# A nanobody against a DUF35 domain-containing protein

The target was a DUF35 domain-containing protein from the Terrabacteria group, and the sequence used may represent a single domain of it. The binder was a nanobody of 118 residues.

Target sequence: MPLEPTLRVEDLRAWRGTMPVVSRYTVGPAGERFLRALKDEARLLGTRCGRCGVTYLPGRLFCERCFDELTEWIEVGPAGTVEAVTTLHLGPDGSRLKQPVLLALIRLDGADTVLVHRLGGIGAGDAQIGLRVKPVYAKAEQRTGSILDIVHFTPA

Starting nanobody: QVQLVESGGGLVQAGGSLRLSCAASRSMSDFLYVGWYRQAPGKQRELVADILLFVMIGYADSVKGRFTIARDNAKNTAYLQMNSLKPEDTAVYYCNAAELEDPDNRLWGQGTQVTVSS

A model of the two together, with the target as the first chain:
Amino acid sequence: MPLEPTLRVEDLRAWRGTMPVVSRYTVGPAGERFLRALKDEARLLGTRCGRCGVTYLPGRLFCERCFDELTEWIEVGPAGTVEAVTTLHLGPDGSRLKQPVLLALIRLDGADTVLVHRLGGIGAGDAQIGLRVKPVYAKAEQRTGSILDIVHFTPA
Amino acid sequence: QVQLVESGGGLVQAGGSLRLSCAASRSMSDFLYVGWYRQAPGKQRELVADILLFVMIGYADSVKGRFTIARDNAKNTAYLQMNSLKPEDTAVYYCNAAELEDPDNRLWGQGTQVTVSS
């Protein structure tokens, strides 16, 4: 939900899943703070809107519902729950992936939005809605300040 | 060993355009992540644009609307189209990638200099 999705016909033809989605996102000042905390501390920070009762992850500077400025940063997760999952067998060029990718929507504990990421350490047959998961972080020296600083989510 | 080679940098006037290329020695389908980072003198390397899991495309706020990241899988190349360049875009630009099989091993190119004069 915090991403700005864009759908392109070519991308849809290249994907093999029940709901192919192309999302775009912007890393603004709040996104930079989220990515810095992830990079430097392996912490997942969101922002809470006291007026609407919504906690955003990654954190945002403004509430998407009421547009109030959000100043309360809170740590969420690190565990979460899989709310949707699909298996990708093909890359965007239609070539077969060396192994399937489990793409999931994950709601971290304390957040009201979902994060799109992959599942690892689990087979496709065991990846289902309701699965409890935790992040696997890249080694500190390998982190770059991107969402891939979470390598994947794995069963908790 | 997989290699990434950047090209397309140079000197350009403000308001101009450049197209950076990141050529990979392996199929782009092998990479779950491709990103462009930049580092100005005395500054930390920062994310400019990336593609995660083939479906999530991100841009730093400072470049949104001006830069476009894209892939050409037939040429095993990722691109950063940079339009409406400003002096503050001056930096060394680096390509970064992570393979699906070993995503904790981040691969970097050598960098290409972009200089935007006022």

The site on the target included a strand running from Ser23 to Val27, the loop around Pro92 to Gln99, strand residues Val116 to Arg118, and a loop and helix spanning Gln142 to Asp149. Residues are numbered sequentially along each chain, without an antibody numbering scheme.

All structures and binding outcomes here were computed, and none was measured in an experiment. Each design made one substitution in the current lead, the best sequence up to that point, and was compared with it.

## 1. Gly58 to Leu

Changing Gly58 to Leu in CDR2 was predicted to be tolerated, with no gain. Glycine had only grazed target Tyr25, whereas leucine rested against target Val27. Elsewhere, losses included the hydrogen bond from binder Asp50 to target Tyr25, so gains and losses may have cancelled. The starting nanobody remained the current lead.

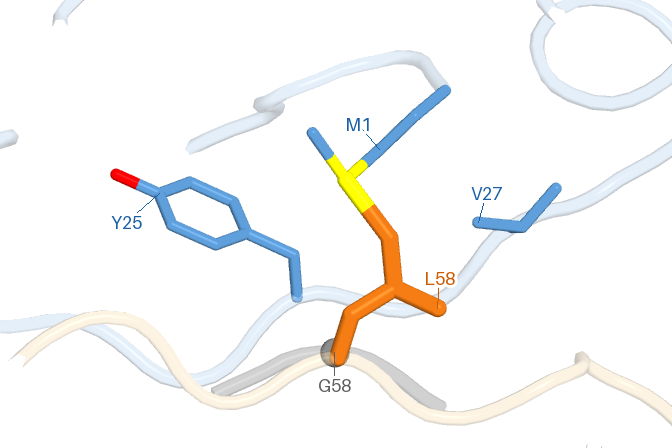
Gly58 to Leu near target Tyr25 and Val27, with the old side chain in gray, the new one in orange and target residues in blue. These views use one predicted model apiece and draw its polar contacts as dashes; the text goes by what most predictions agree on, which may be fewer bonds.

## 2. Arg26 to Asn

Arg26 to Asn, in CDR1, was expected neither to help nor to hurt. Arginine had placed a positive charge near target Lys98, and asparagine made no lasting contact. Any relief from repulsion may have been offset, since binder Asp30 traded its salt bridge with that lysine for a hydrogen bond to its backbone. The substitution was not kept.

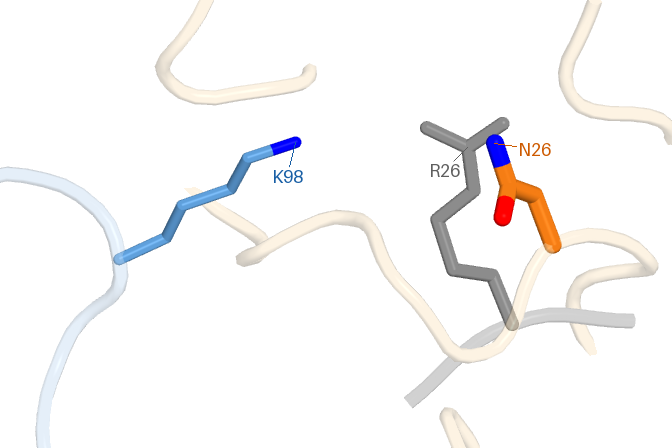
Arg26 to Asn beside target Lys98.

## 3. Asp50 to Ser

Replacing Asp50 with Ser in CDR2 was predicted to be severely damaging. Aspartate had formed a hydrogen bond with target Tyr25, while the serine design could not be placed reliably on the target. That bond alone was an unlikely explanation, because design 1 had lost it without penalty. The current lead stood.

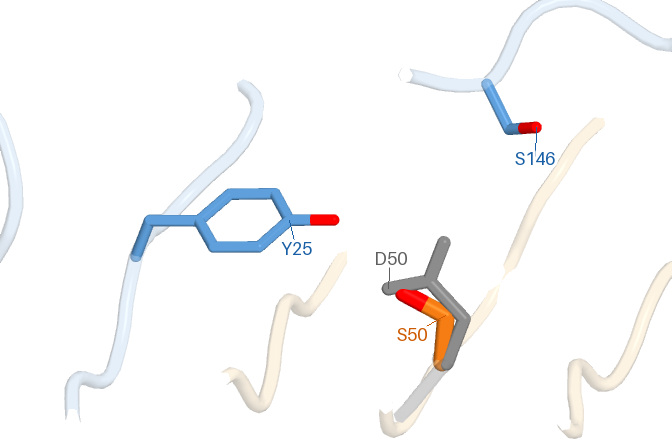
Asp50 to Ser, laid onto the earlier design's pose, with target Tyr25 and Ser146.

## 4. Leu32 to Met

With Leu32 changed to Met in CDR1, the design performed about as well as the current lead in silico. Methionine preserved leucine's contact with target Leu148 and also reached target Arg118. Either hydrophobic side chain apparently suited this position, and leucine stayed.

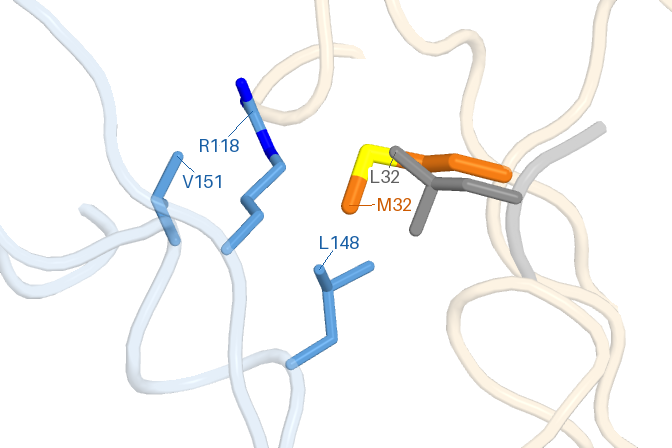
Leu32 to Met with target Arg118, Leu148 and Val151.

## 5. Arg106 to Tyr

Arg106 to Tyr, in CDR3, was predicted to impair binding greatly. Arginine had lain along target Thr144 and Leu148, hydrogen-bonding to the threonine and forming a salt bridge with target Asp149. Tyrosine gave no dependable model of the complex, plausibly because an uncharged ring could not replace a flexible, positive side chain. It was discarded.

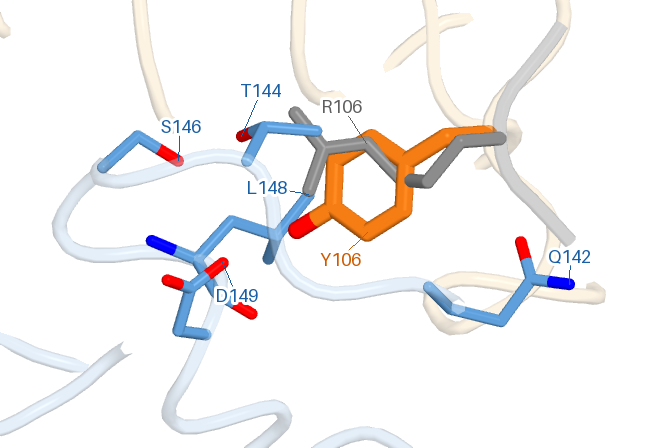
Arg106 to Tyr, laid onto the earlier design's pose, with target Thr144, Leu148 and Asp149.

## 6. Leu52 to Gln

The design carrying Leu52 to Gln in CDR2 was expected to be a weaker binder. Glutamine kept leucine's contact with target Ile147 and added a hydrogen bond to target Tyr25, but binder Met56 lost target Val116 and binder Arg106 lost target Leu148. A polar amide probably suited these greasy surroundings poorly, and it was not adopted.

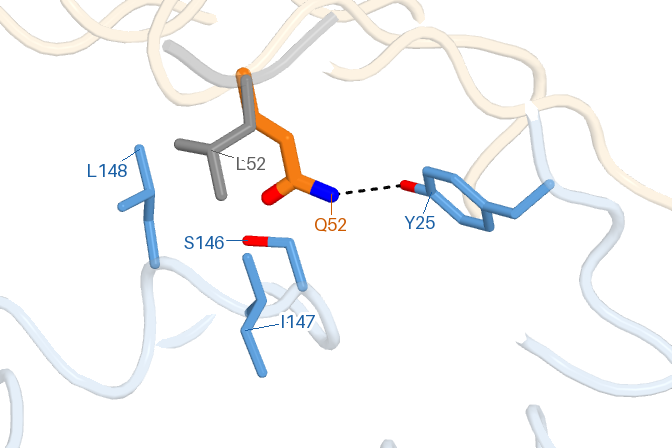
Leu52 to Gln with target Tyr25, Ile147 and Leu148.

## 7. Tyr59 to His

Tyr59 to His, in CDR2, was predicted to improve binding. Both residues made the same backbone hydrogen bonds with target Tyr25 and Val27, as in the pairing of neighboring strands. Binder Arg106 gained contact with target Gln142, but nothing at position 59 itself explained the advantage. This design became the current lead.

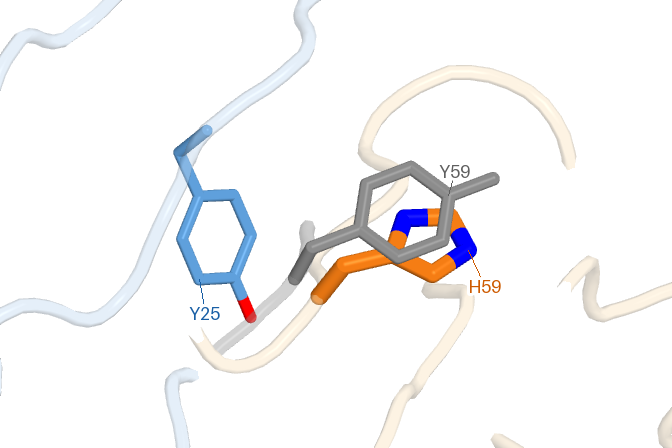
Tyr59 to His beside target Tyr25.

## 8. Asp50 to Ile

Changing Asp50 to Ile in CDR2 was expected to hurt badly. Isoleucine could not reproduce the aspartate's hydrogen bond to target Tyr25, and no trustworthy binding position emerged. Since a small polar replacement had also failed, the carboxylate may have had a role that the contacts did not reveal, perhaps in shaping the nanobody. Aspartate stayed.

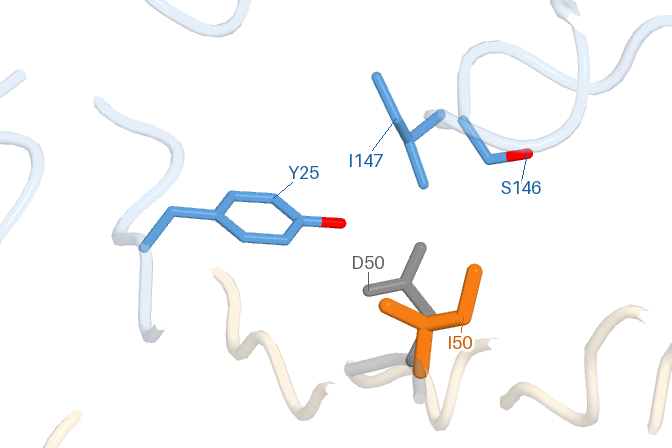
Asp50 to Ile, laid onto the earlier design's pose, with target Tyr25, Ser146 and Ile147.

## 9. Leu100 to Ser

The CDR3 substitution Leu100 to Ser underperformed by a wide margin in silico. Leucine had nestled against target Gln99 and Val101, whereas serine only brushed target Gln99 and Arg118. The short, polar side chain probably left a hydrophobic patch uncovered. The current lead was unchanged.

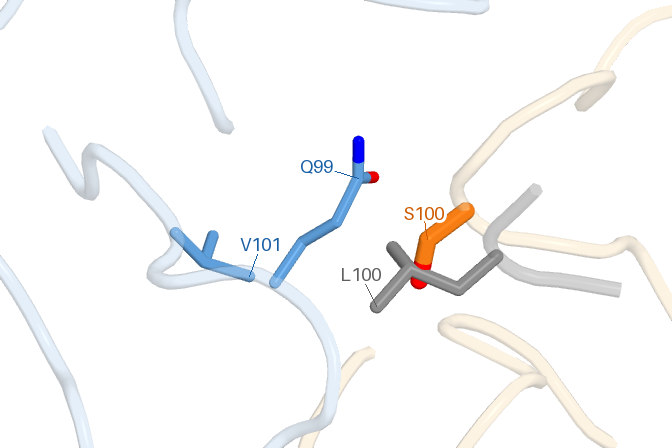
Leu100 to Ser with target Gln99 and Val101.

## 10. Leu52 to Phe

Leu52 to Phe, in CDR2, was predicted to be advantageous. Phenylalanine retained leucine's contact with target Ile147 and extended to target His117. Taken with the glutamine result, this suggested a preference for a large nonpolar surface here. The substitution joined His59 in the current lead.

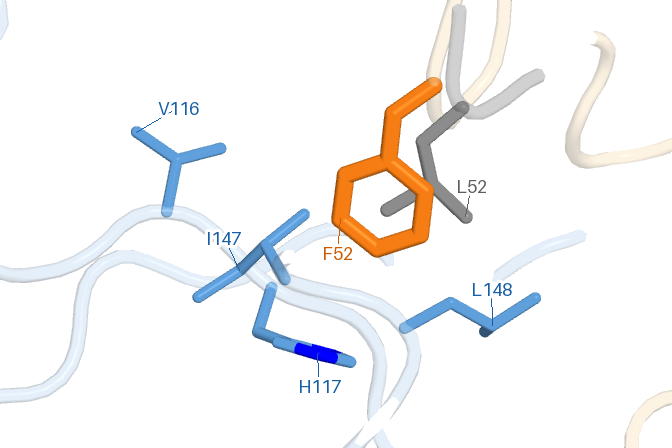
Leu52 to Phe with target Val116, His117, Ile147 and Leu148.

## 11. Tyr33 to Met

Substituting Tyr33 with Met in CDR1 was expected to hurt. Tyrosine had covered target Ser146 and Leu148, but methionine reached only the leucine. New hydrogen bonds from binder Ser27 and Ser29 to target Asp93 did not compensate, suggesting that the broad ring fitted this surface better. Tyrosine was retained.

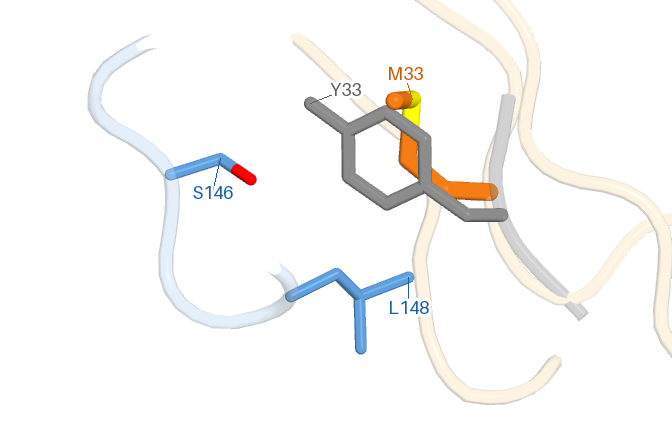
Tyr33 to Met with target Ser146 and Leu148.

## 12. Asp104 to Glu

The design with Asp104 changed to Glu in CDR3 outperformed the current lead in silico. Aspartate had touched target Ala138 and Val151, while the longer glutamate, with the same charge, touched only the valine. Binder Ser29 gained a hydrogen bond to target Asp93, but the local contacts left the benefit unexplained. Glu104 was carried forward alongside Phe52 and His59.

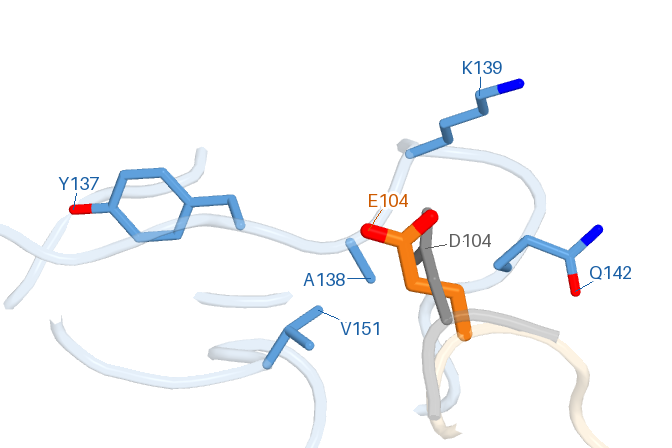
Asp104 to Glu with target Ala138, Lys139 and Val151.

## 13. Leu53 to Tyr

Leu53 to Tyr, in CDR2, was predicted to be highly damaging. Leucine had fitted against target Leu103, His117 and Arg118, whereas tyrosine lay against target Leu88 and Leu97. Its binder neighbors also suffered: Phe52 lost target Ile147, and Phe54 lost target Leu97. The ring was probably too large for leucine's niche, and it was rejected.

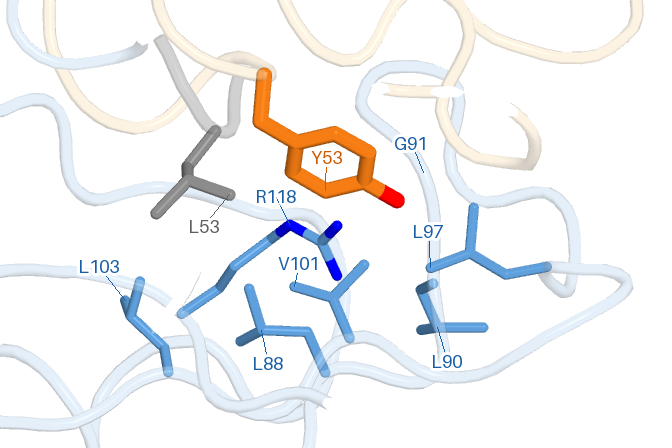
Leu53 to Tyr with target Leu88, Leu97, Leu103 and Arg118.

## 14. Leu53 to Ala

Changing Leu53 to Ala was expected to give a much weaker binder. In place of leucine's close fit with target Leu103, His117 and Arg118, alanine only skimmed target Leu103 and Val116. The nanobody shifted, and binder Leu32 lost target Leu148. With both larger and smaller residues disfavored, the niche appeared selective for size. Leucine stayed.

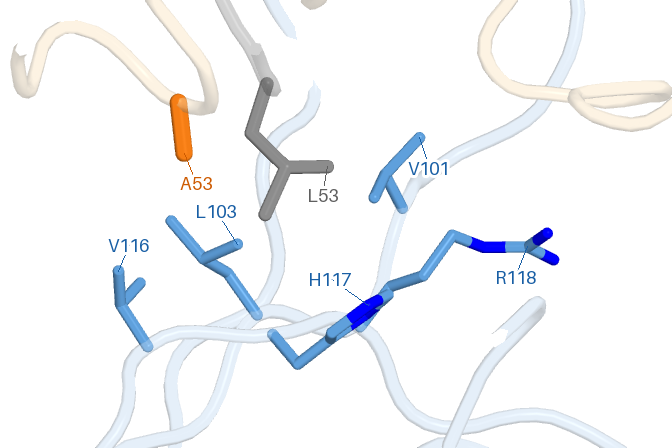
Leu53 to Ala with target Leu103, Val116, His117 and Arg118.

## 15. Ala98 to Tyr

Ala98 to Tyr, in CDR3, was predicted to impair binding substantially. Tyrosine turned alanine's faint contact with target Leu148 into a full one, and binder Arg106 gained hydrogen bonds to the target backbone. However, binder Phe52 lost target His117 and binder Met56 lost target Val116. The added bulk may have disturbed the fit of CDR2, and it was not kept.

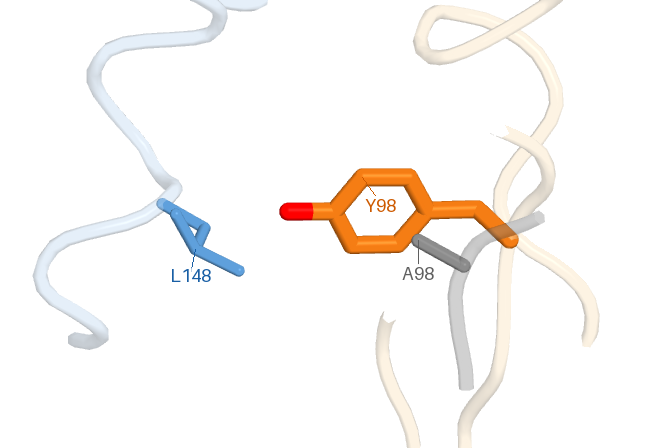
Ala98 to Tyr beside target Leu148.

## 16. Arg106 to Leu

Replacing Arg106 with Leu in CDR3 underperformed heavily in silico. The hydrogen bonds to target Thr144 and Ser146 disappeared, as did the salt bridge with target Asp149. Leucine made only glancing contact with target Gln142, Thr144 and Leu148. Together with the tyrosine result, this pointed to a need for arginine's reach and charge. The current lead stood.

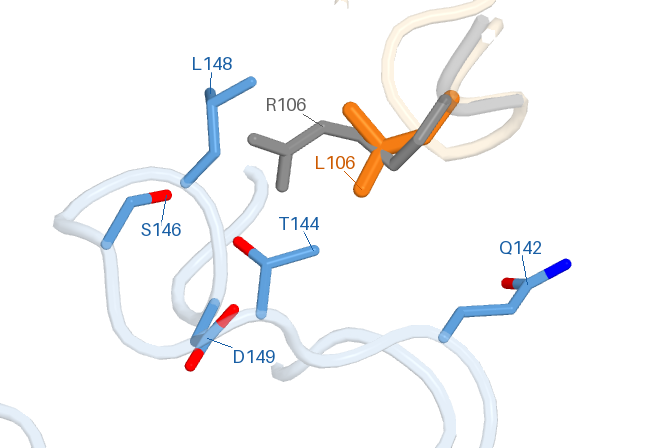
Arg106 to Leu with target Thr144, Ser146, Leu148 and Asp149.

## 17. Ile57 to Tyr

Ile57 to Tyr, in CDR2, was predicted to be tolerated without benefit. Both residues leaned on target Val22 and made backbone hydrogen bonds with target Ser23 and Tyr25. Such strand pairing probably depended little on which of these side chains was present. Isoleucine remained.

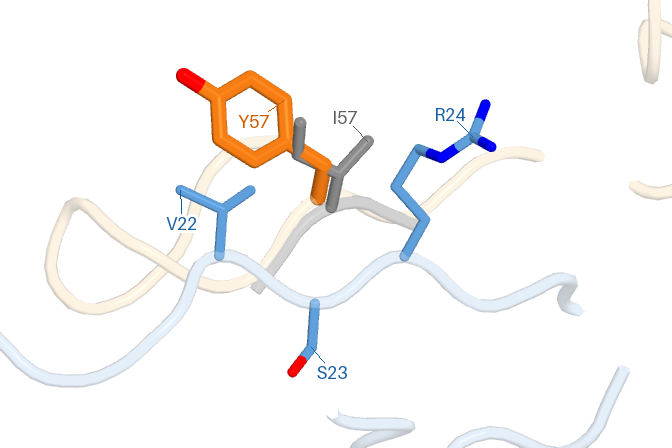
Ile57 to Tyr with target Val22, Ser23 and Arg24.

## The final design

The best design overall was design 12, which combined Tyr59 to His, Leu52 to Phe and Asp104 to Glu. It was expected to be a far stronger binder than the starting nanobody, and its interface was modelled with confidence.

Final nanobody: QVQLVESGGGLVQAGGSLRLSCAASRSMSDFLYVGWYRQAPGKQRELVADIFLFVMIGHADSVKGRFTIARDNAKNTAYLQMNSLKPEDTAVYYCNAAELEDPENRLWGQGTQVTVSS

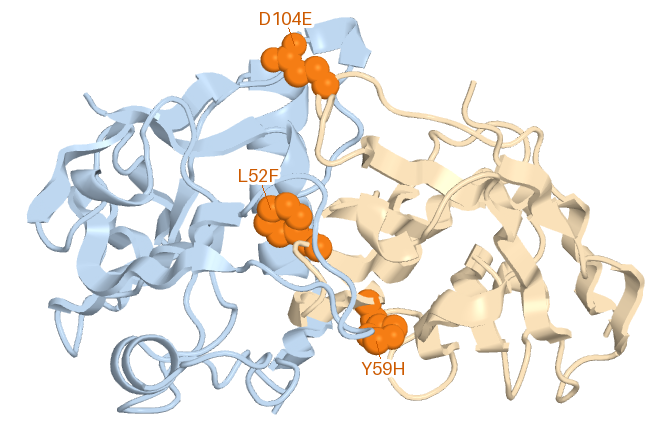
The final complex, with the target in pale blue, the binder in pale orange and the side chains that differ from the start as orange spheres.

## What this target wants from a binder

The predictions favored a binder whose CDR2 paired, backbone to backbone, with the target strand from Ser23 to Val27, through binder positions 55, 57, 59 and 61. Nonpolar side chains carried much of the remaining interface: phenylalanine at binder position 52 against target His117 and Ile147, leucine at 53 against target Leu103, His117 and Arg118, and leucine at 100 against target Gln99 and Val101. Target Ser146 and Leu148 were better served by the binder's Tyr33 than by methionine.

Among the binder's charged residues, the predictions favored Arg106, facing target Thr144, Ser146 and Asp149. They also favored Asp50, although it made no steady target contact in the final model. Glu104 and the binder's His59 were preferred for reasons the contacts did not establish. Binder positions 26, 32, 57 and 58 each accepted the one alternative tried.

The predictions argued against polar replacements at binder positions 52 and 100, a much larger or smaller residue at 53, a bulky ring at 98, and removal of the charge at 50 or 106. An added contact was no guarantee of a better computed outcome, particularly when existing hydrophobic contacts were lost with it.